# Reading substitutions in an antibody Fv against a DUF5133 protein

The target is a DUF5133 domain-containing protein from Streptomyces.

Target sequence: MLLPDKPQVAFLLERYRAWERLMLANPSNGTVRGRFEDTAYTLCVLMGRRSAREAALAAEHYLGTRKSPCTVSDPLG

Starting Fv, with heavy (HC) and light (LC) chains each numbered sequentially: VH: QVQLQQSGPRLVRPSQTLSLTCAISGDSITSRGNQWNWIRQSPSRGLEWLGYTGQSSSFYNDYAVSVKSRITVNPDTSRNQFTLQLNSVTPEDTALYYCARGDNRRGFDYWGQGTLVTVSS VL: QSALTQPASVSGSPGQSITISCTGTSSDIGRGNSVSWYQQHPDKAPKVLLYYVSKRASGVSSRFSGSKSGNTASLTISGLQAEDQADYHCSSEDSSGRYVFGGGTKLTVL

The predicted pose of the binder on its target:
């Protein structure tokens, strides 16, 4: 099993999220869309997923940046 | 193996347009995730990225602010090549010009052989 | 003027380690910016050594390593060899998605 390097995953996820924000703010800008699509593709390749949404979620889970609903610091919801 | 082969004139007069071509073999200009760049090098400014063309859902471009008003980078899918067009050149544009492939994963991983362009009367 | 600041020259003896710095701003180095490093021998095109700050390009020796702290990226060459004598360039993708280069560093192996 080949696991991606955590610093590399964190780096690429941060880039993906930065371009996602720019794309959402500038949805008709072809350059911004192209850059977002490139970062999405790179993240998909790294995480071995077919969609950017799945790749980003996998990256967040792999890095531990999404908290479980049952964490100790979380009031029972 | 990816190779980038440059062509174009070595001497350009001030106020004219500098035009260079980069032919791609071993890859396609339409390959997903690649950007096709022009970069120049001079003793006074070192390496200077000028701009690119890349393809995602369609071709898109971006250019360095310093040359944005004068530069165009065009893809030619039928010949599998891309061009640099830099308008209104001055002696400050004298440099060794490179084309280079780049993407989000590997920096500028393949470079052309370089073309020394002199801007002089 | 280069967007990124590198020392003009560094030197070292065979077998030693040397580090070349590349300093920018939060908008070009200090946030999740892509940083790459290139080696250039005389009369040759640059060759990529590292990308994404620390990932080695295919075929590049593990003697080359990279890191970033704050607004400064670093290239470290361990076990210095005569063949390492060259110019070294850093580059980053800034917050607008444009690329910038450092001014270059001449490494002399004594």
């Amino acid at each position: 099993m080949l696991l991606p390097d955590k610093p590399q995953v964190a780096f690429l996820l941060e880039r993906y999220r930065a371009w996602e924000r720019l794309m959402l703010a500038n949805p008709s800008n072809g350059t911004v869309r192209g850059r977002f699509e490139d970062t999405a593709y790179t993240l998909c390749v790294l995480m071995g997923r077919r969609s950017a949404r799945e790749a980003a979620l996998a990256a967040e889970h792999y890095l531990g940046t999404r908290k479980s609903p049952c964490t100790v610091s979380d009031p029972l919801g | 193996q990816v190779q980038l082969q440059q062509s174009g004139p070595r001497l350009v007069r001030p106020s004219q347009t500098l035009s260079l071509t980069c032919a791609i073999s071993g890859d396609s200009i339409t390959s997903r995730g690649n950007q096709w760049n022009w970069i120049r090098q001079s003793p006074s400014r070192g390496l200077e990225w000028l701009g690119y063309t890349g393809q995602s859902s369609s071709f898109y471009n971006d250019y360095a602010v310093s040359v944005k008003s004068r530069i165009t980078v065009n893809p030619d899918t039928s010949r599998n090549q891309f061009t640099l067009q830099l308008n209104s050149v001055t002696p400050e544009d004298t440099a060794l010009y490179y084309c280079a492939r780049g993407d989000n994963r590997r920096g500028f991983d393949y470079w052309g052989q370089g073309t020394l362009v002199t801007v002089s009367s | 003027q280069s967007a990124l600041t590198q020392p003009a020259s560094v030197s070292g003896s065979p077998g030693q380690s040397i580090t070349i710095s590349c300093t920018g701003t939060s908008s070009d180095i200090g946030r999740g910016n892509s940083v790459s490093w290139y080696q250039q021998h005389p009369d040759k095109a640059p060759k990529v050594l590292l990308y994404y700050v620390s990932k080695r390009a295919s075929g590049v020796s593990s003697r080359f390593s990279g890191s970033k702290s704050g607004n400064t990226a670093s290239l470290t060459i361990s076990g210095l060899q005569a063949e390492d004598q060259a110019d070294y360039h850093c580059s980053s993708e800034d917050s607008s998605g444009r690329y910038v280069f450092g001014g270059g560093t001449k490494l002399t192996v004594l």

All structures and binding outcomes here are computational estimates, and none has been measured.

## Design 1: LC Val53→Tyr

LC Val53, in CDR-L2, has no steady target contact. What does a larger, aromatic side chain do here?

Prediction: Binding is essentially unchanged. The tyrosine only grazes target Pro7, probably too lightly to matter. The starting Fv remains the baseline, the best design so far.

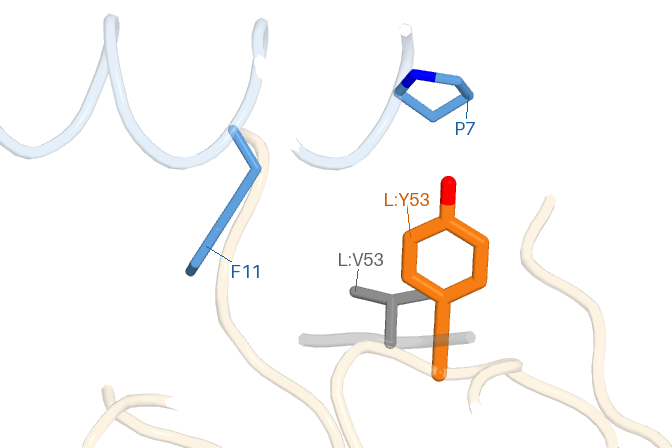
LC Val53→Tyr near target Pro7 and Phe11, with the old side chain gray, the new one orange and target residues blue. Dashes in these pictures mark polar contacts in a single prediction; a bond that most other predictions lack is treated as absent in the text.

## Design 2: HC Ser56→Lys and LC Gly32→Phe

HC Ser56, in CDR-H2, hydrogen-bonds to target Glu37, while LC Gly32, in CDR-L1, brushes target Phe11 and Glu14. What happens when both grow?

Prediction: This design is predicted to bind far worse and is set aside. No reliable pose emerges. Lysine could in principle pair with glutamate, but either substitution may crowd the interface.

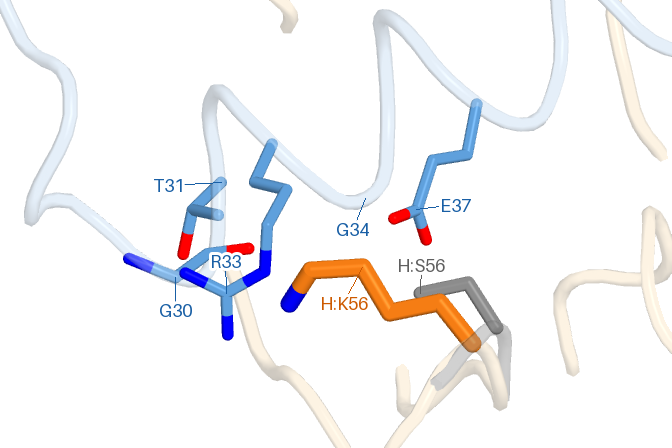
HC Ser56→Lys, overlaid on the baseline pose near target Gly34 and Glu37.

## Design 3: HC Ser56→Phe and LC Ser34→Arg

HC Ser56 bonds to target Glu37, and LC Ser34, in CDR-L1, rests against target Phe11. How do a ring and a positive charge compare?

Prediction: Computed affinity decreases sharply, so both serines stay. The model finds no dependable pose; a lost hydrogen bond or added bulk could be responsible.

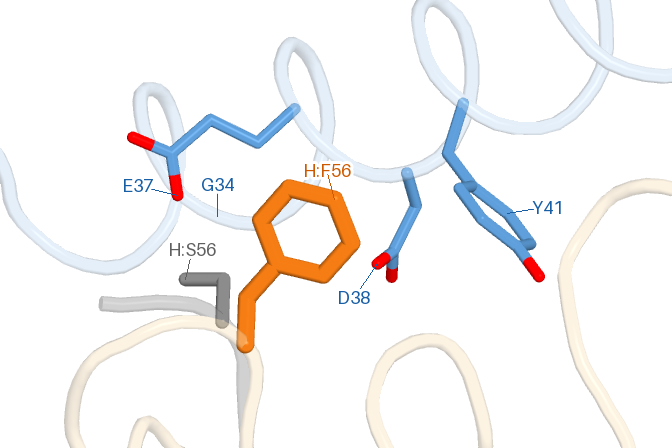
HC Ser56→Phe, overlaid on the baseline pose near target Glu37, Asp38 and Tyr41.

## Design 4: HC Gln35→Trp and HC Tyr60→Leu

HC Gln35, in CDR-H1, lightly touches target Arg35 and Asp38. HC Tyr60, in CDR-H2, lies across target Thr31, Gly34 and Arg35 and hydrogen-bonds to Asp38. What follows from adding one aromatic side chain and removing another?

Prediction: Modelled binding is greatly reduced, with no clear pose, and the baseline stands. Either substitution could be the cause.

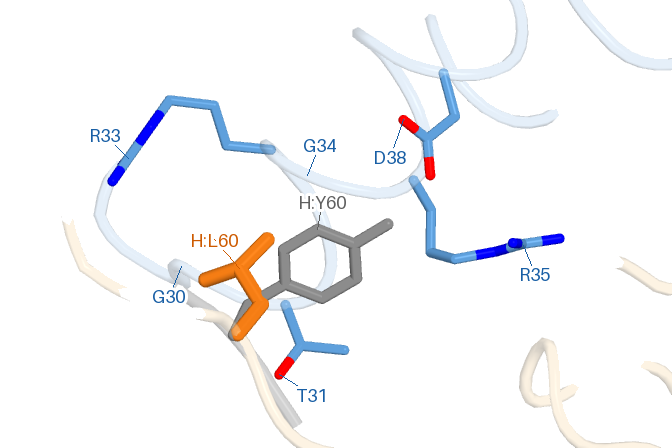
HC Tyr60→Leu, overlaid on the baseline pose near target Thr31, Gly34, Arg35 and Asp38.

## Design 5: HC Tyr60→Asp

HC Tyr60 touches both target Arg35 and Asp38. How does a negative charge fare there?

Prediction: The design is predicted to bind more weakly, so tyrosine stays. The pose is uncertain, but aspartate lacks the ring's packing surface and may repel target Asp38.

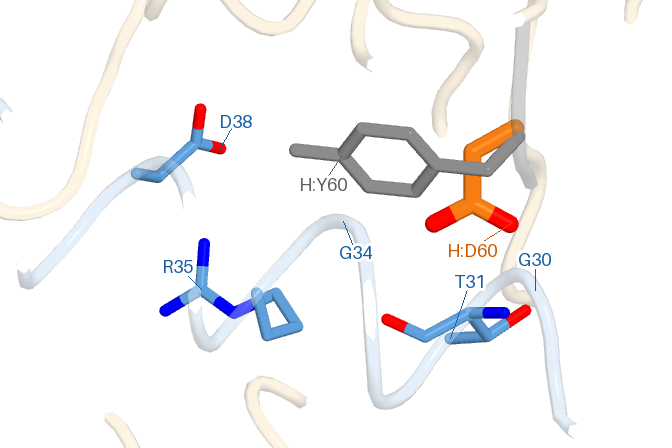
HC Tyr60→Asp, overlaid on the baseline pose near target Arg35 and Asp38.

## Design 6: HC Gly33→Asp and HC Ser56→Ala

HC Gly33, in CDR-H1, skims target Asp38 and Tyr41, and HC Ser56 bonds to target Glu37. What comes of adding an acid and removing a hydroxyl?

Prediction: Expected affinity decreases, and neither substitution is kept. Without a trustworthy pose, repulsion from target Asp38 and a lost bond to Glu37 are both plausible.

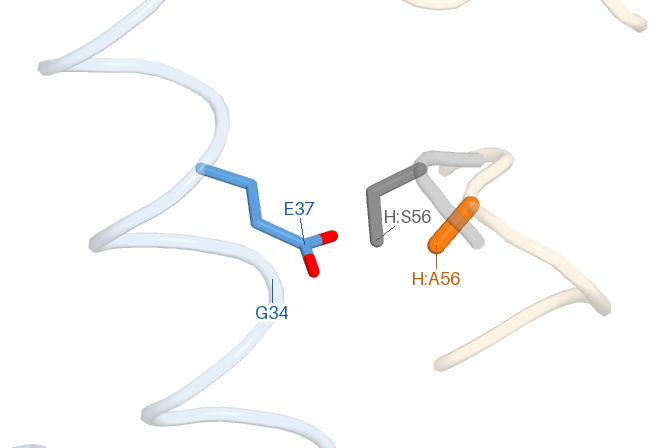
HC Ser56→Ala, overlaid on the baseline pose near target Gly34 and Glu37.

## Design 7: LC Tyr52→Phe

LC Tyr52, in CDR-L2, sits against target Gln8 and Phe11. Does its hydroxyl matter?

Prediction: This design is predicted to bind better and becomes the baseline. Phenylalanine keeps both contacts, suggesting that this partly hydrophobic patch suits a nonpolar side chain. Elsewhere, hydrogen bonds form from the HC Gly33 backbone to target Asp38 and from HC Tyr52 to target Arg35, while HC Tyr60 loses its bond to target Asp38.

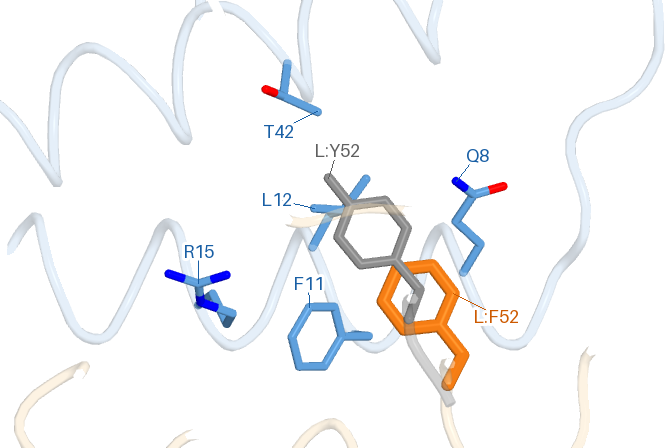
LC Tyr52→Phe beside target Gln8, Phe11 and Leu12.

## Design 8: LC Arg31→Tyr

LC Arg31, in CDR-L1, just reaches target Glu14. What does exchanging its charge for a ring do?

Prediction: Computed binding is about the same, and the baseline holds. Tyrosine brushes target Glu14, Arg15 and Ala18, apparently contributing as little as arginine.

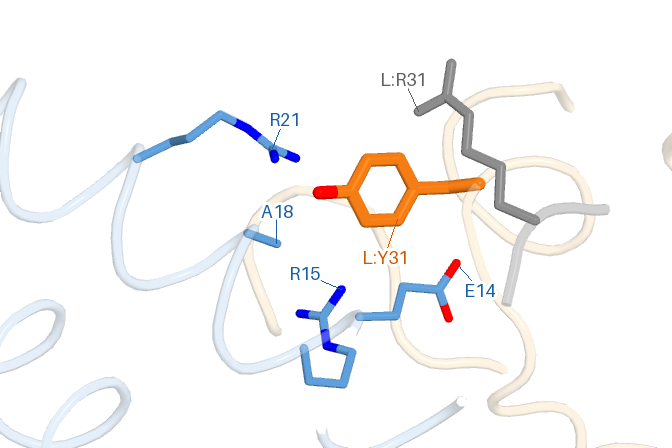
LC Arg31→Tyr near target Glu14, Arg15 and Ala18.

## Design 9: HC Ser56→Arg and LC Ser34→Val

HC Ser56 now rests on target Gly34 and bonds to Glu37, while LC Ser34 meets target Phe11. How do a cation and a hydrophobic branch suit these neighbors?

Prediction: The pair is predicted to bind worse and is dropped. Arginine forms a salt bridge with target Asp38 and lies against Glu37 and Tyr41, but valine makes no steady contact. Backbone hydrogen bonds from HC Gly33 to target Asp38 and HC Asn61 to target Thr31 disappear, and these losses may outweigh the gains.

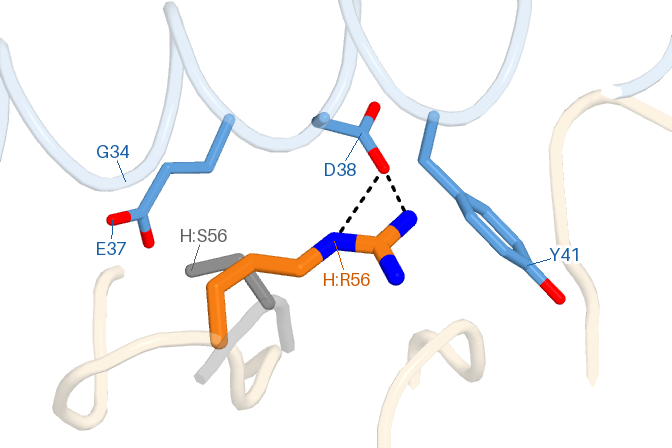
HC Ser56→Arg beside target Glu37, Asp38 and Tyr41.

## Design 10: HC Asn34→Val

HC Asn34, in CDR-H1, makes no consistent target contact. Does a branched, nonpolar replacement make a difference?

Prediction: Modelled affinity increases greatly, giving a new baseline. Valine itself only grazes target Asp38. However, HC Tyr60 regains its hydrogen bond to that aspartate, and HC Asn104 bonds to its backbone. Valine may act indirectly, by settling the surrounding loops.

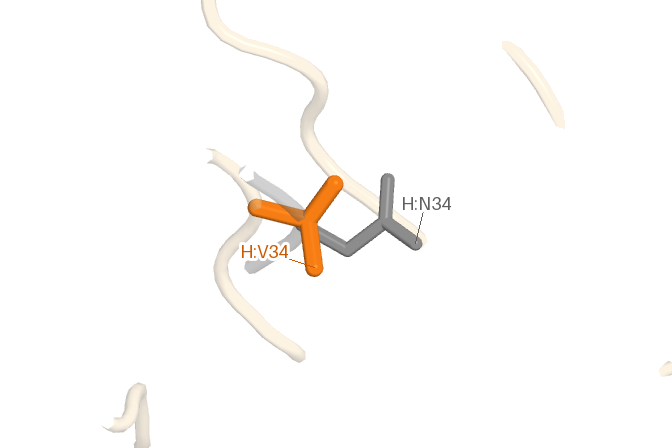
HC Asn34→Val, with no target residue close enough to draw.

## Design 11: HC Asn61→Ser

HC Asn61, in CDR-H2, makes a backbone hydrogen bond to target Thr31. What does a shorter side chain change?

Prediction: Expected binding is practically unchanged, and asparagine stays. Serine preserves the bond, presumably because it depends on the main chain.

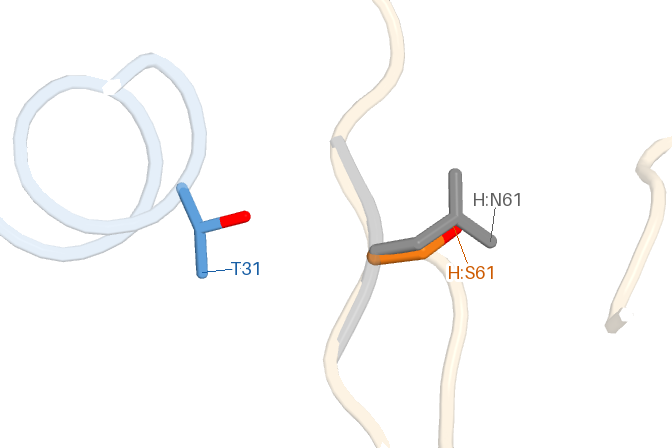
HC Asn61→Ser beside target Thr31.

## Design 12: HC Arg32→Phe and HC Gln35→Asp

In CDR-H1, HC Arg32 leans on target Tyr41, and HC Gln35 skims target Arg35 and Asp38. How do a ring and an acid fit here?

Prediction: The design is predicted to bind much more weakly and is discarded. No reliable pose is available, but both substitutions make the loop more negative, which may be unfavorable near target Glu37 and Asp38.

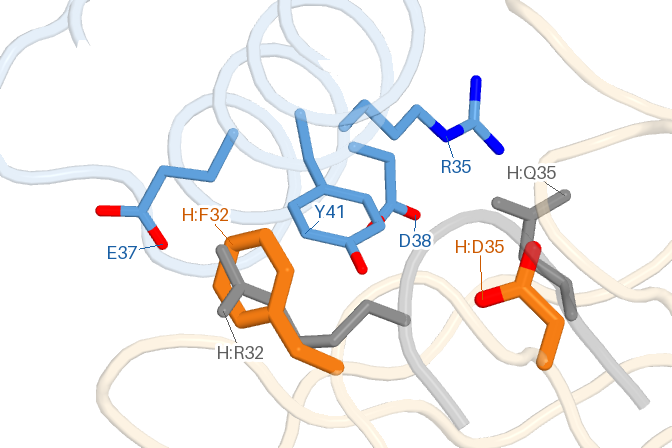
HC Arg32→Phe and HC Gln35→Asp near target Arg35, Glu37, Asp38 and Tyr41.

## Design 13: HC Gln35→Asn and LC Gly32→Phe

HC Gln35 lightly contacts target Arg35 and Asp38, as LC Gly32 does target Phe11 and Glu14. What if one shrinks while the other grows?

Prediction: Computed binding is reduced, so the baseline remains. Asparagine has no steady contact, and phenylalanine presses against target Glu14. Hydrogen bonds from HC Gly33 to target Asp38 and LC Tyr99 to target Arg35 vanish, and LC Arg31 approaches the like-charged target Arg21. Either substitution may shift the loops.

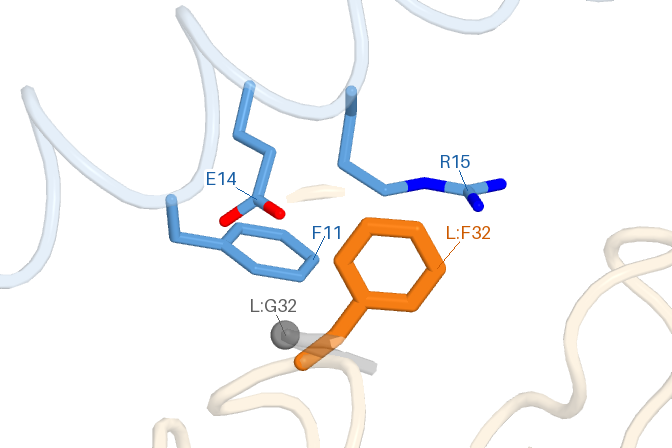
LC Gly32→Phe beside target Phe11, Glu14 and Arg15.

## Design 14: LC Arg31→Gly

In this baseline, LC Arg31 has no stable target contact. What happens without its side chain?

Prediction: Modelled affinity stays about level, and arginine is retained. Glycine makes no steady contact either, consistent with a tolerant, peripheral position.

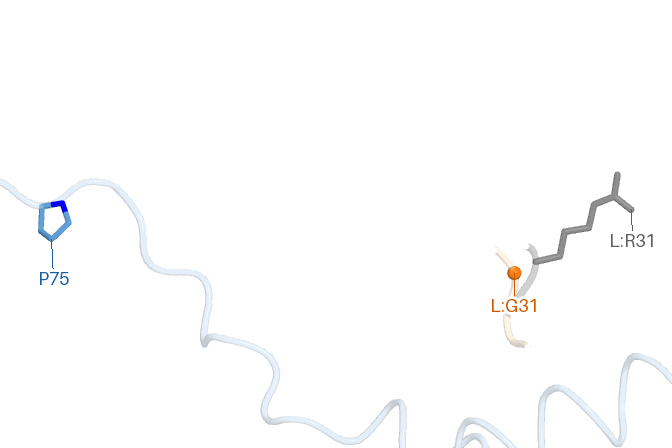
LC Arg31→Gly with target Pro75.

## Design 15: LC Phe52→Ile and LC Lys55→Ser

In CDR-L2, LC Phe52 contacts target Gln8, Phe11 and Leu12, and LC Lys55 forms a salt bridge with target Asp5. What is the effect of making both smaller?

Prediction: This design is predicted to bind more tightly and becomes the baseline. Isoleucine still meets target Gln8 and Phe11, while serine hardly reaches Asp5. HC Arg105 and LC Tyr51 gain hydrogen bonds to target Gln8. Smaller side chains may let these neighbors approach, though neither substitution can be credited alone.

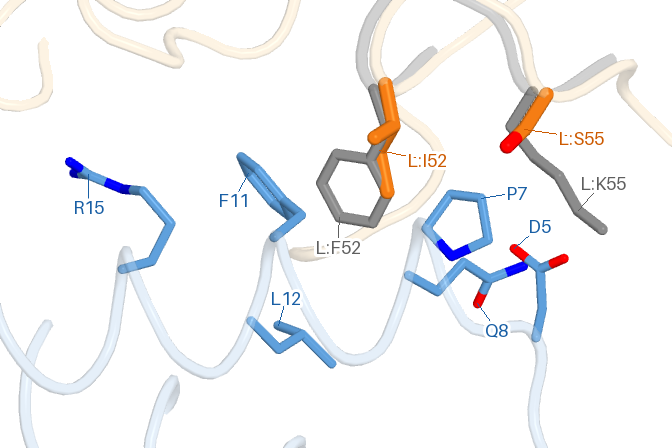
LC Phe52→Ile and LC Lys55→Ser near target Asp5, Gln8 and Phe11.

## Design 16: HC Gly102→Ile

HC Gly102, in CDR-H3, has no persistent target contact. Does a branched, nonpolar side chain matter here?

Prediction: Expected affinity decreases, and glycine stays. Isoleucine gains no steady contact, while HC Asn104 loses its hold on target Asp38 and Thr42, and HC Arg105 its bond to target Gln8. Glycine probably permits the loop shape that positions both.

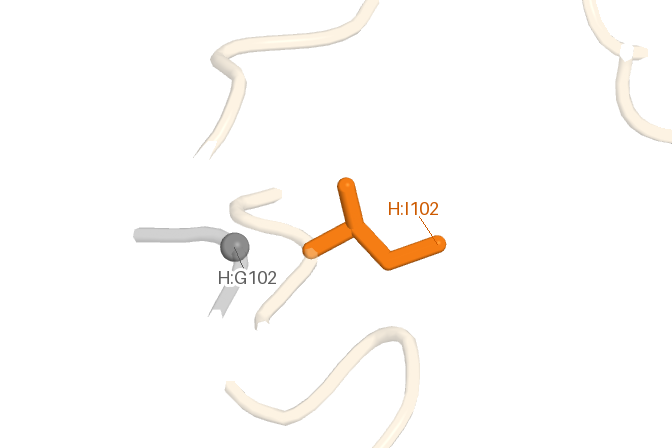
HC Gly102→Ile, with no target residue close enough to draw.

## Design 17: HC Tyr60→Asn

HC Tyr60 covers target Thr31, Gly34, Arg35 and Asp38, hydrogen-bonding to the aspartate. How does a small, neutral amide compare?

Prediction: The design is predicted to bind far worse, with no dependable pose, and is not kept. Since uncharged asparagine also falls short, losing the ring and its reach seems a likelier explanation than charge alone.

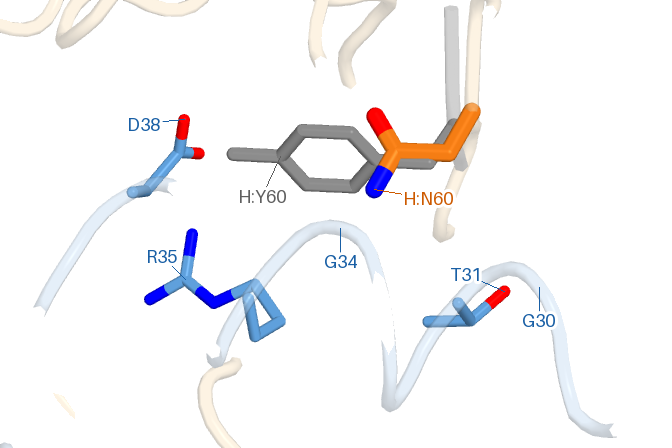
HC Tyr60→Asn near target Thr31, Gly34, Arg35 and Asp38.

## The overall best design

Design 15 ranks highest and is predicted to bind far better than the starting Fv. It carries HC Asn34→Val, LC Tyr52→Ile (by way of Phe) and LC Lys55→Ser.

Its sequence: VH: QVQLQQSGPRLVRPSQTLSLTCAISGDSITSRGVQWNWIRQSPSRGLEWLGYTGQSSSFYNDYAVSVKSRITVNPDTSRNQFTLQLNSVTPEDTALYYCARGDNRRGFDYWGQGTLVTVSS VL: QSALTQPASVSGSPGQSITISCTGTSSDIGRGNSVSWYQQHPDKAPKVLLYIVSSRASGVSSRFSGSKSGNTASLTISGLQAEDQADYHCSSEDSSGRYVFGGGTKLTVL

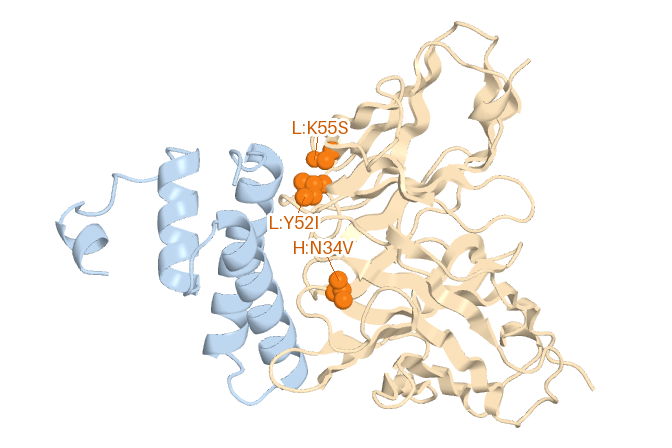
The whole final complex, with the target pale blue, the binder pale orange and side chains that differ from the start as orange spheres.

## What this target wants

Along the target helix from Thr31 to Thr42, the predictions favor the ring and hydroxyl of HC Tyr60, a small hydrogen-bonding residue like HC Ser56 beside target Glu37, and positive HC Arg32 by target Asp38 and Tyr41. The latter two are tested only in paired substitutions. Nonpolar HC Val34 and flexible HC Gly102 appear to support the contacting loops, including HC Asn104 and Arg105.

Around target Gln8 and Phe11, the models favor nonpolar LC Ile52 together with small LC Ser55, with hydrogen bonds supplied by LC Tyr51 and HC Arg105. Acidic LC Glu93, never varied, pairs with target Arg15 and Arg35. LC Arg31 and HC Asn61 tolerate the replacements tried.

The predictions argue against shrinking HC Tyr60 or adding bulk at HC Gly102. Less certainly, they disfavor large residues at HC Ser56 or LC Gly32, and new acids in CDR-H1 facing target Asp38.